Biochemist: An arginine on a helix, with a long stem for packing and a charged tip for polar partners, marks this site on a putative TIGR02646 family protein from Leptotrichia. The binder is a nanobody, and numbering runs sequentially along each chain.

The target sequence is: MITEIFLTSCSDENTCGHWKQSDWDNKLFINPVEENPEEYFSYSIRTGKIIPKEEIGLKYEKAIKTIEILNLNENKLCEYRKKYINQIINSIRNFKNDDEKIEIINYFDELPTLKKFLIGNIKIL

The starting nanobody is: QVQLQESGGGLVQAGGSLRLSCAASGSFSDIIYMDWDRQAPGKQRELVATIDDGGYTYYADSVKGRFTISRDNAKNTVYLQMNSLKPEDTAVYYCNAVAELDDVTLGNYWGQGTQVTVSS

Co-folded model of the target and the binder:
Amino acid sequence: MITEIFLTSCSDENTCGHWKQSDWDNKLFINPVEENPEEYFSYSIRTGKIIPKEEIGLKYEKAIKTIEILNLNENKLCEYRKKYINQIINSIRNFKNDDEKIEIINYFDELPTLKKFLIGNIKIL
Amino acid sequence: QVQLQESGGGLVQAGGSLRLSCAASGSFSDIIYMDWDRQAPGKQRELVATIDDGGYTYYADSVKGRFTISRDNAKNTVYLQMNSLKPEDTAVYYCNAVAELDDVTLGNYWGQGTQVTVSS
Repeated sequence: MITEIFLTSCSDENTCGHWKQSDWDNKLFINPVEENPEEYFSYSIRTGKIIPKEEIGLKYEKAIKTIEILNLNENKLCEYRKKYINQIINSIRNFKNDDEKIEIINYFDELPTLKKFLIGNIKIL
Repeated sequence: QVQLQESGGGLVQAGGSLRLSCAASGSFSDIIYMDWDRQAPGKQRELVATIDDGGYTYYADSVKGRFTISRDNAKNTVYLQMNSLKPEDTAVYYCNAVAELDDVTLGNYWGQGTQVTVSS
């Protein structure tokens, strides 16, 4: 869960190496040890972008700052997430039972926060 | 909101062909995928074919090789070309779409259905 956000964002050395301690603001930084990423992030299925879950407020500001500092919407990351989303959706859409769909999604072993976003939308998918 | 309008159903002899169309209209940023489902009298609705916004397709085993789904993104329209039709293909065919309405909102929409009747 926490690893999903930070390991994916660190797949490119320039992305991780750009993060300086002086950019560190405890009020605007999501601490993955103490905070649940599911409360901060959502996803665009069309683009694979990670986006703030809230529209305003402290959680919005923290999500925006985290996305910016870690460059979470770099093109390769968005493409990876989009391909992963498509793979999951194509695996479930020939099933009508939501419990079967959820079981299939849980078989995928990466990006747990993204998987939980898809499960939260299972009635639509 | 998204509205789906099916067309192209009707009566056809076994071995014949029909082409169904489903046009999406309304307010949306993307149609993520579109399906054709069918429901024969006294049976459960079943998935027939699906196509996503990248062109990936899936077909039920009962129609594979006979039916072709395609998509015109400029018209937001999906087509189902049905060849070598059999009496067991007789059903109401429904268009279904999952749409991204804006960056944060998803919706699932159904058309009203179109009757396909295949006589022997």

Structural biologist: That arginine is the target's R93. Its K82, N86, I89 and N90 are also helical, I124 and L125 offer hydrophobic surface at the chain's end, and S44, I45 and R46 run from a strand into a loop. All structures and binding effects here are predicted, not measured. Each candidate is compared with the parent, the best design so far.

Biochemist: Good or bad for binding: I51→E in the binder's CDR2, with N108→I in CDR3?

Structural biologist: Very bad, by prediction. In the parent, binder I51 only grazes target R93, while N108 rests against target I124 and hydrogen-bonds to its backbone. Isoleucine's side chain cannot make that bond, and glutamate puts a charge at a hydrophobic position. Either might hurt, but the candidate has no reliable pose to show which.

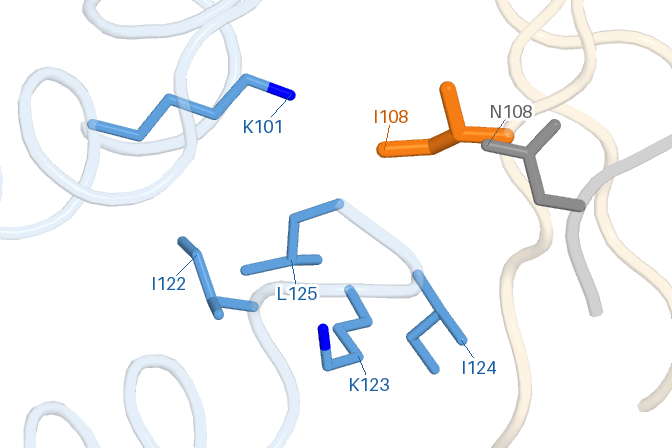
N108→I is shown near target K101 and I122 through L125, with the old side chain gray, the new one orange and target residues blue. Each close-up shows one of several predicted models, with close polar atoms joined by dashes; the discussion ignores those that don't recur across predictions.

Biochemist: Is Y33→R in CDR1, with D53→N in CDR2, expected to enhance or reduce affinity?

Structural biologist: It is expected to reduce it. The parent's Y33 lies against target I89 and R93 and bonds to the L125 backbone, and its D53 forms a salt bridge with target K82. The candidate cannot be placed confidently, but adding positive charge and removing negative charge both seem ill-suited to this basic helix.

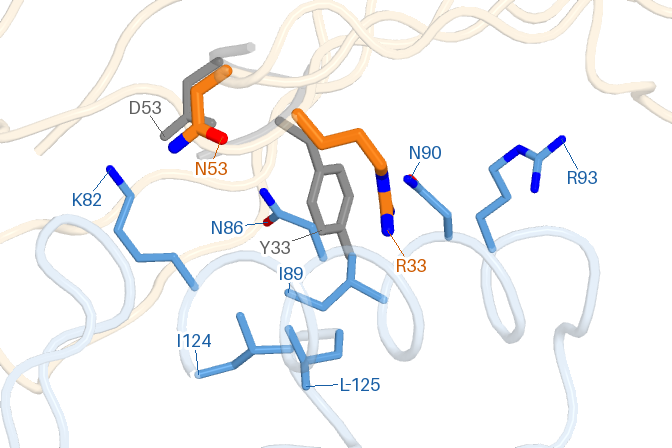
Y33→R and D53→N are shown with target residues including K82, I89, R93 and L125.

Biochemist: How does binding shift, if at all, with N108→S alone?

Structural biologist: Predicted binding hardly shifts, so the parent stays. The shorter serine loses the backbone hydrogen bond and most of the contact with target I124, and binder E100 loses its salt bridge to target R46. Neither interaction appears essential here.

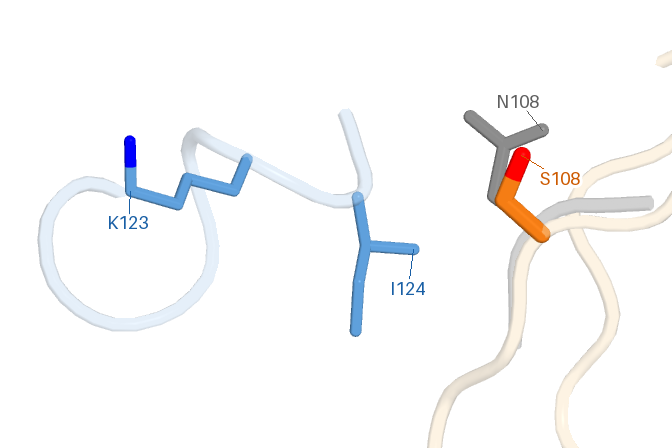
N108→S is shown beside target K123 and I124.

Biochemist: Rate V98→L with V104→A, both in CDR3.

Structural biologist: Strongly beneficial, the predictions say, and this becomes the parent. V98 touches target I124, whereas the longer leucine meets L125. Alanine gives up most of V104's contact with target I51, and binder D53 gains a hydrogen bond to target N86. Leucine may fill the hydrophobic patch better, though neither change is tested alone.

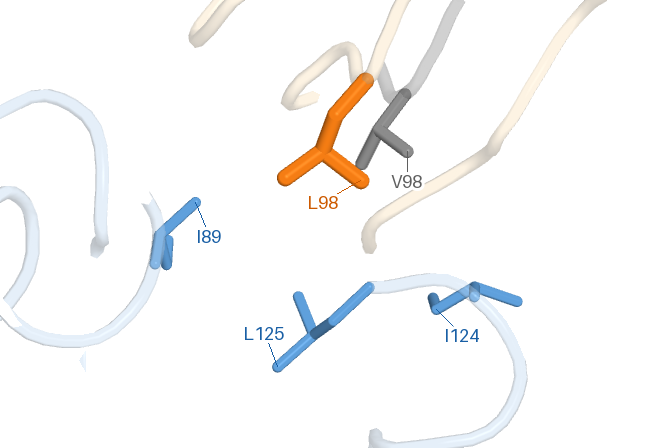
V98→L is shown with target I89, I124 and L125.

Biochemist: What is your verdict on Y58→N in CDR2: a help, a hindrance or neither?

Structural biologist: A predicted help, and it is carried forward. Tyrosine presses against target N94 and hydrogen-bonds to it, while asparagine scarcely reaches it. Binder L98 picks up contact with target I124, which may contribute, but the contacts at position 58 don't explain the gain.

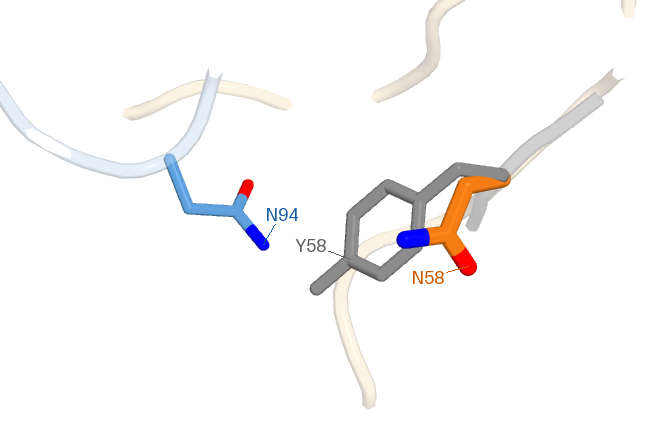
Y58→N is shown beside target N94.

Biochemist: Good or bad for binding: D30→G with Y33→M, in CDR1?

Structural biologist: Good, as modelled, and both pass into the parent. Glycine largely drops the aspartate's contact with target R46. Methionine keeps the packing against target I89 and R93 but loses tyrosine's hydrogen bonds to R93 and the L125 backbone. Binder D52 gains a bond to target N86, and L98 trades target I124 for I89. A flexible hydrophobic side chain may let the binder settle against the helix, though the glycine could matter too.

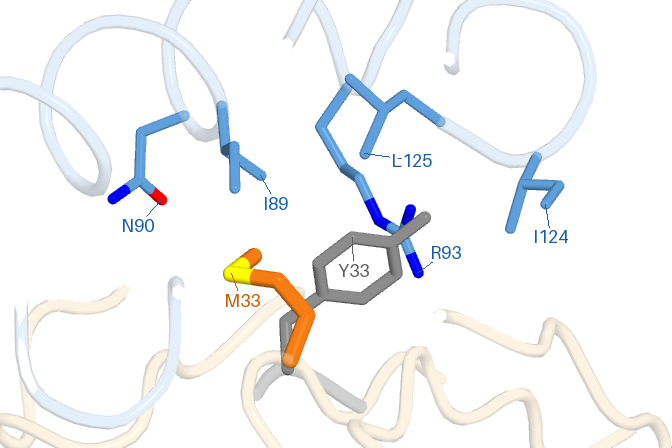
Y33→M is shown with target I89, N90, R93, I124 and L125.

Biochemist: Should G30→P with I32→W, in the same loop, enhance or reduce affinity?

Structural biologist: It is expected to reduce it sharply. Proline restores contact with target R46. I32 sits against target I45 and R46; tryptophan keeps I45, reaches I85 and I89, and hydrogen-bonds to N86. However, binder D52 loses its own bond to N86, D35 stops packing against target R93, and L98 moves from target I89 to R93. The large ring may displace its neighbours, or proline may constrain the loop.

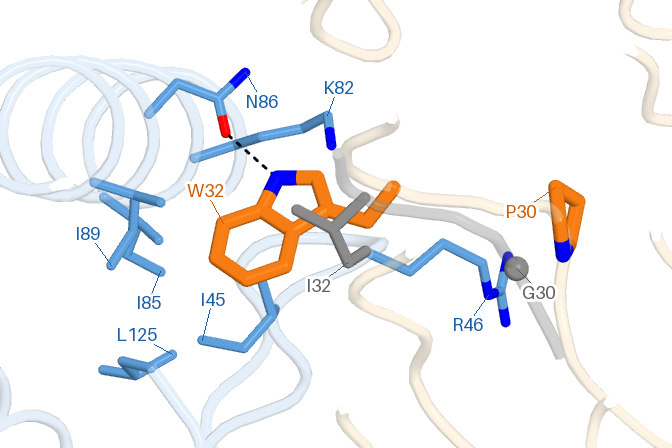
I32→W and G30→P are shown with target residues including I45, R46, I85, N86 and I89.

Biochemist: Which way, if any, does binding shift with E100→V in CDR3?

Structural biologist: Downward, in the prediction. Glutamate hydrogen-bonds to target S44 and the backbone of I45 and R46, and pairs with R46's charge. Valine merely leans on R46. New contacts from binder D103 to target I51 and binder A104 to target F117 apparently cannot replace that polar network.

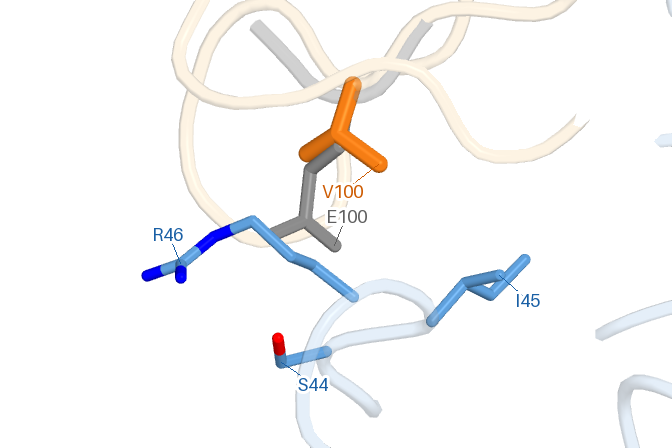
E100→V is shown with target S44, I45 and R46.

Biochemist: How do you rate A97→Q with N108→W, also in CDR3?

Structural biologist: Most likely very harmful, going by the predictions. A97 brushes target R93, and glutamine finds no stable partner on the target. Tryptophan keeps N108's interactions with target I124 and adds contact with R93. Meanwhile R93 loses its packing with binder D35 and its hydrogen bond with binder N96, and binder D52 loses its bond to target N86. Crowding around the arginine is a plausible cause.

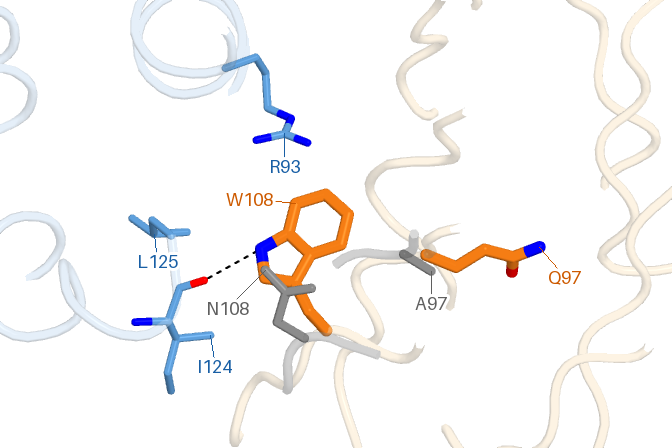
N108→W and A97→Q are shown with target R93, I124 and L125.

Biochemist: Is D53→L a help, a hindrance or neither?

Structural biologist: A large predicted hindrance. Aspartate makes a salt bridge with target K82 and a hydrogen bond with N86. Leucine can make neither and instead touches target R46, while binder D52 also loses its bond to N86. As a lone change, this suggests that the helix needs a polar, probably acidic, partner here.

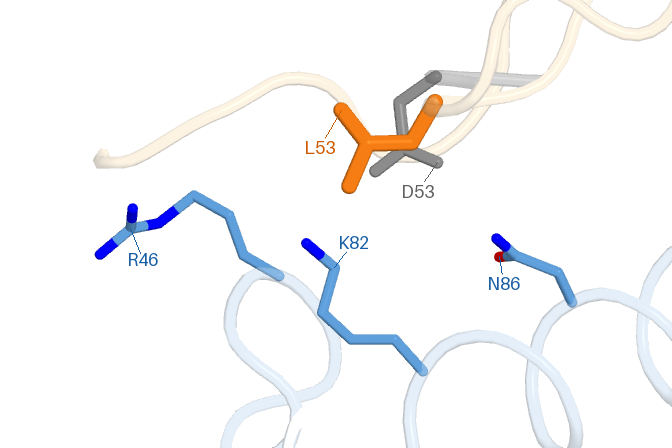
D53→L is shown with target R46, K82 and N86.

Biochemist: Good or bad for binding: D53→N with L98→W?

Structural biologist: Very bad, as computed. No trustworthy pose emerges, so the parent's contacts are the only guide. Asparagine removes the charge facing target K82, and tryptophan may be too large where leucine meets target I89 and L125. Their effects cannot be separated.

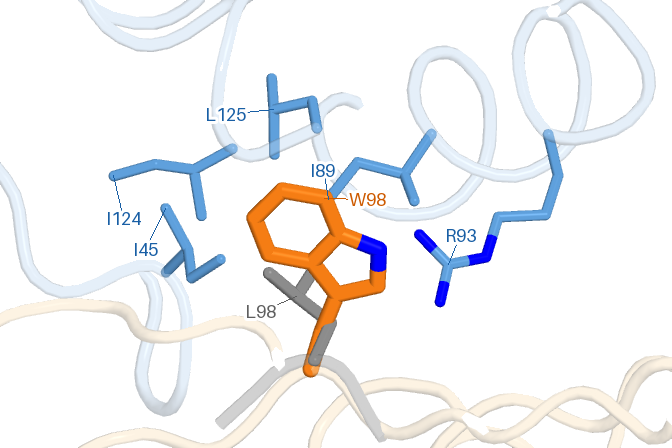
L98→W is laid onto the parent's pose, with target I45, I89, R93, I124 and L125.

Biochemist: Would you expect E100→D to enhance or reduce affinity?

Structural biologist: It is expected to reduce it. Aspartate keeps the charge but is one carbon shorter. It still touches target R46, yet loses the salt bridge and the hydrogen bonds to S44 and the loop backbone. Binder D103 now pairs with R46, and T50 contacts target R93, without making up the loss. Since N108→S loses the same bridge at little predicted cost, glutamate's reach to those hydrogen bonds probably matters most.

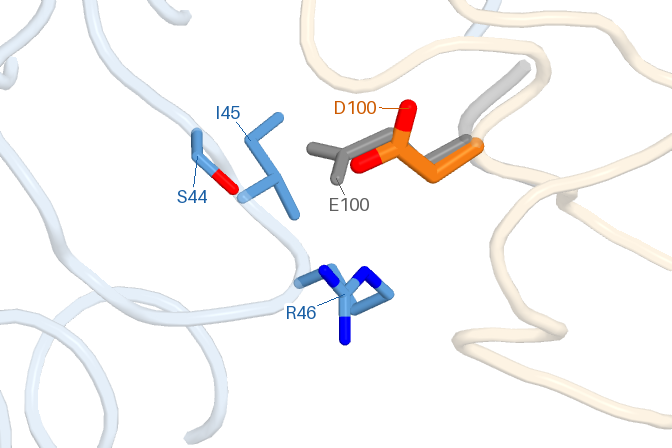
E100→D is shown with target S44, I45 and R46.

Biochemist: Does binding shift with N96→S and L98→Y, in CDR3?

Structural biologist: It shifts far downward, by prediction. Serine loses N96's hydrogen bond to target R93. Tyrosine retains leucine's contacts with target I89 and L125 and adds I124, and binder S29 gains a bond to target R46. But binder D35 loses its packing against R93, and D52 and N108 lose their bonds to target N86 and I124, respectively. The ring may wedge the surfaces apart, or the lost N96 bond may be costly.

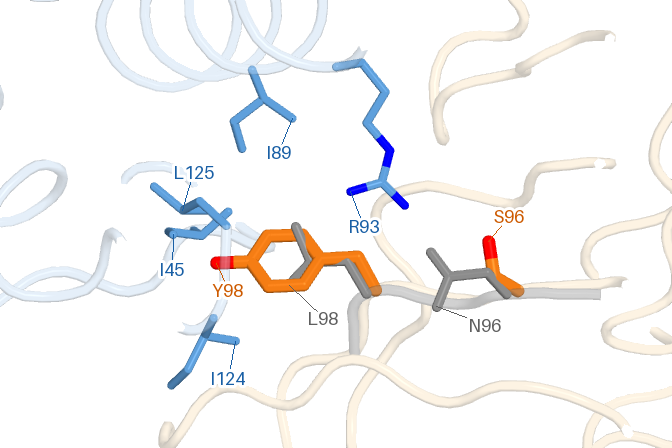
L98→Y and N96→S are shown with target I45, I89, R93, I124 and L125.

Biochemist: Rate A97→F as a change to the binder.

Structural biologist: Most likely neutral, as modelled, so it is not kept. Phenylalanine, like alanine, only skims target R93, although binder T50 gains contact with that arginine. The added bulk probably lies outside the interface.

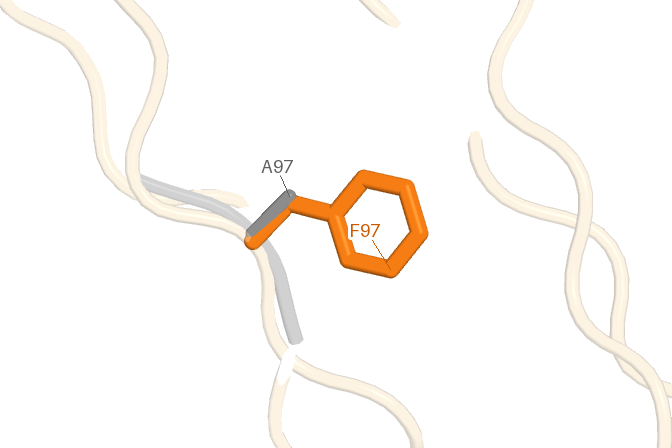
A97→F is shown with no target residue near enough to draw.

Biochemist: What is your verdict on G30→S with D35→N, in CDR1?

Structural biologist: A major hindrance, in the prediction. Serine makes more contact with target R46 than glycine does, while binder S29 loses its contact there. D35 lies against target R93 and forms a salt bridge with it, whereas neutral asparagine hardly touches it. Losing that charge pair is the likelier cause, though it is not isolated.

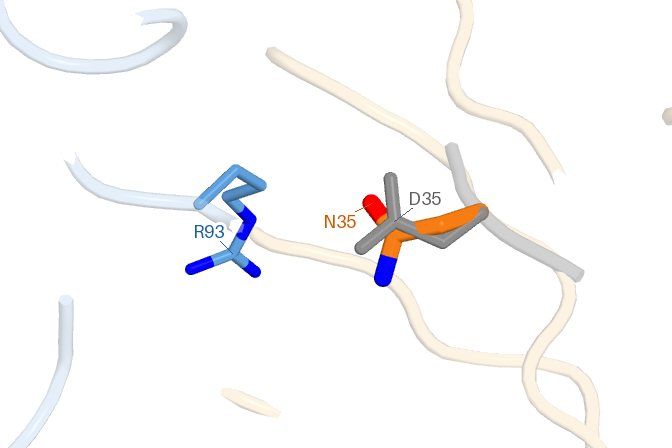
D35→N is shown beside target R93.

Biochemist: Which design comes out best overall?

Structural biologist: The one carrying D30→G, Y33→M, Y58→N, V98→L and V104→A. It is predicted to bind far better than the start, with a confidently modelled interface.

Its sequence is: QVQLQESGGGLVQAGGSLRLSCAASGSFSGIIMMDWDRQAPGKQRELVATIDDGGYTNYADSVKGRFTISRDNAKNTVYLQMNSLKPEDTAVYYCNALAELDDATLGNYWGQGTQVTVSS

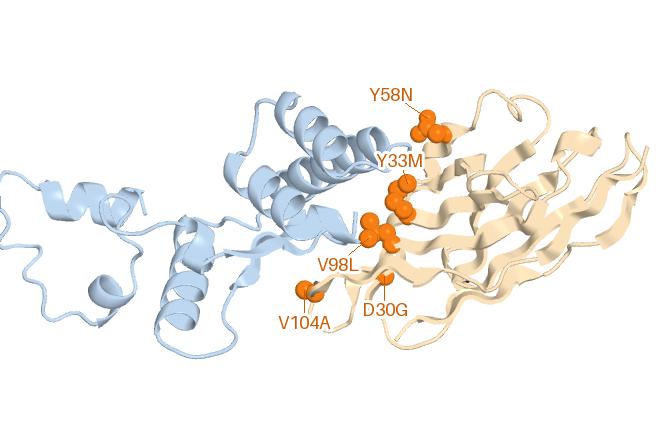
The final complex is shown with the target pale blue, the binder pale orange and side chains that differ from the start as orange spheres.

Biochemist: So what does this target want from a binder?

Structural biologist: The predictions favor acidic side chains facing its basic ones: binder D53 at target K82, D35 at R93, and E100, with glutamate's full length, at S44 through R46. Hydrogen bonds from binder D52 to target N86 and N90, and from binder N96 to target R93, support them.

They also favor medium-sized hydrophobic side chains, with binder I32, M33, L98 and L106 covering target I45, I89, I124 and L125. Asparagine is preferred to tyrosine at binder position 58, and small residues suffice at 30 and 104.

They argue against neutralizing those acids or shortening E100. Large aromatics at binder positions 32, 98 and 108 also look risky, although each appears only alongside another change. Added contact seems a poor trade when it costs the polar interactions with target N86 and R93.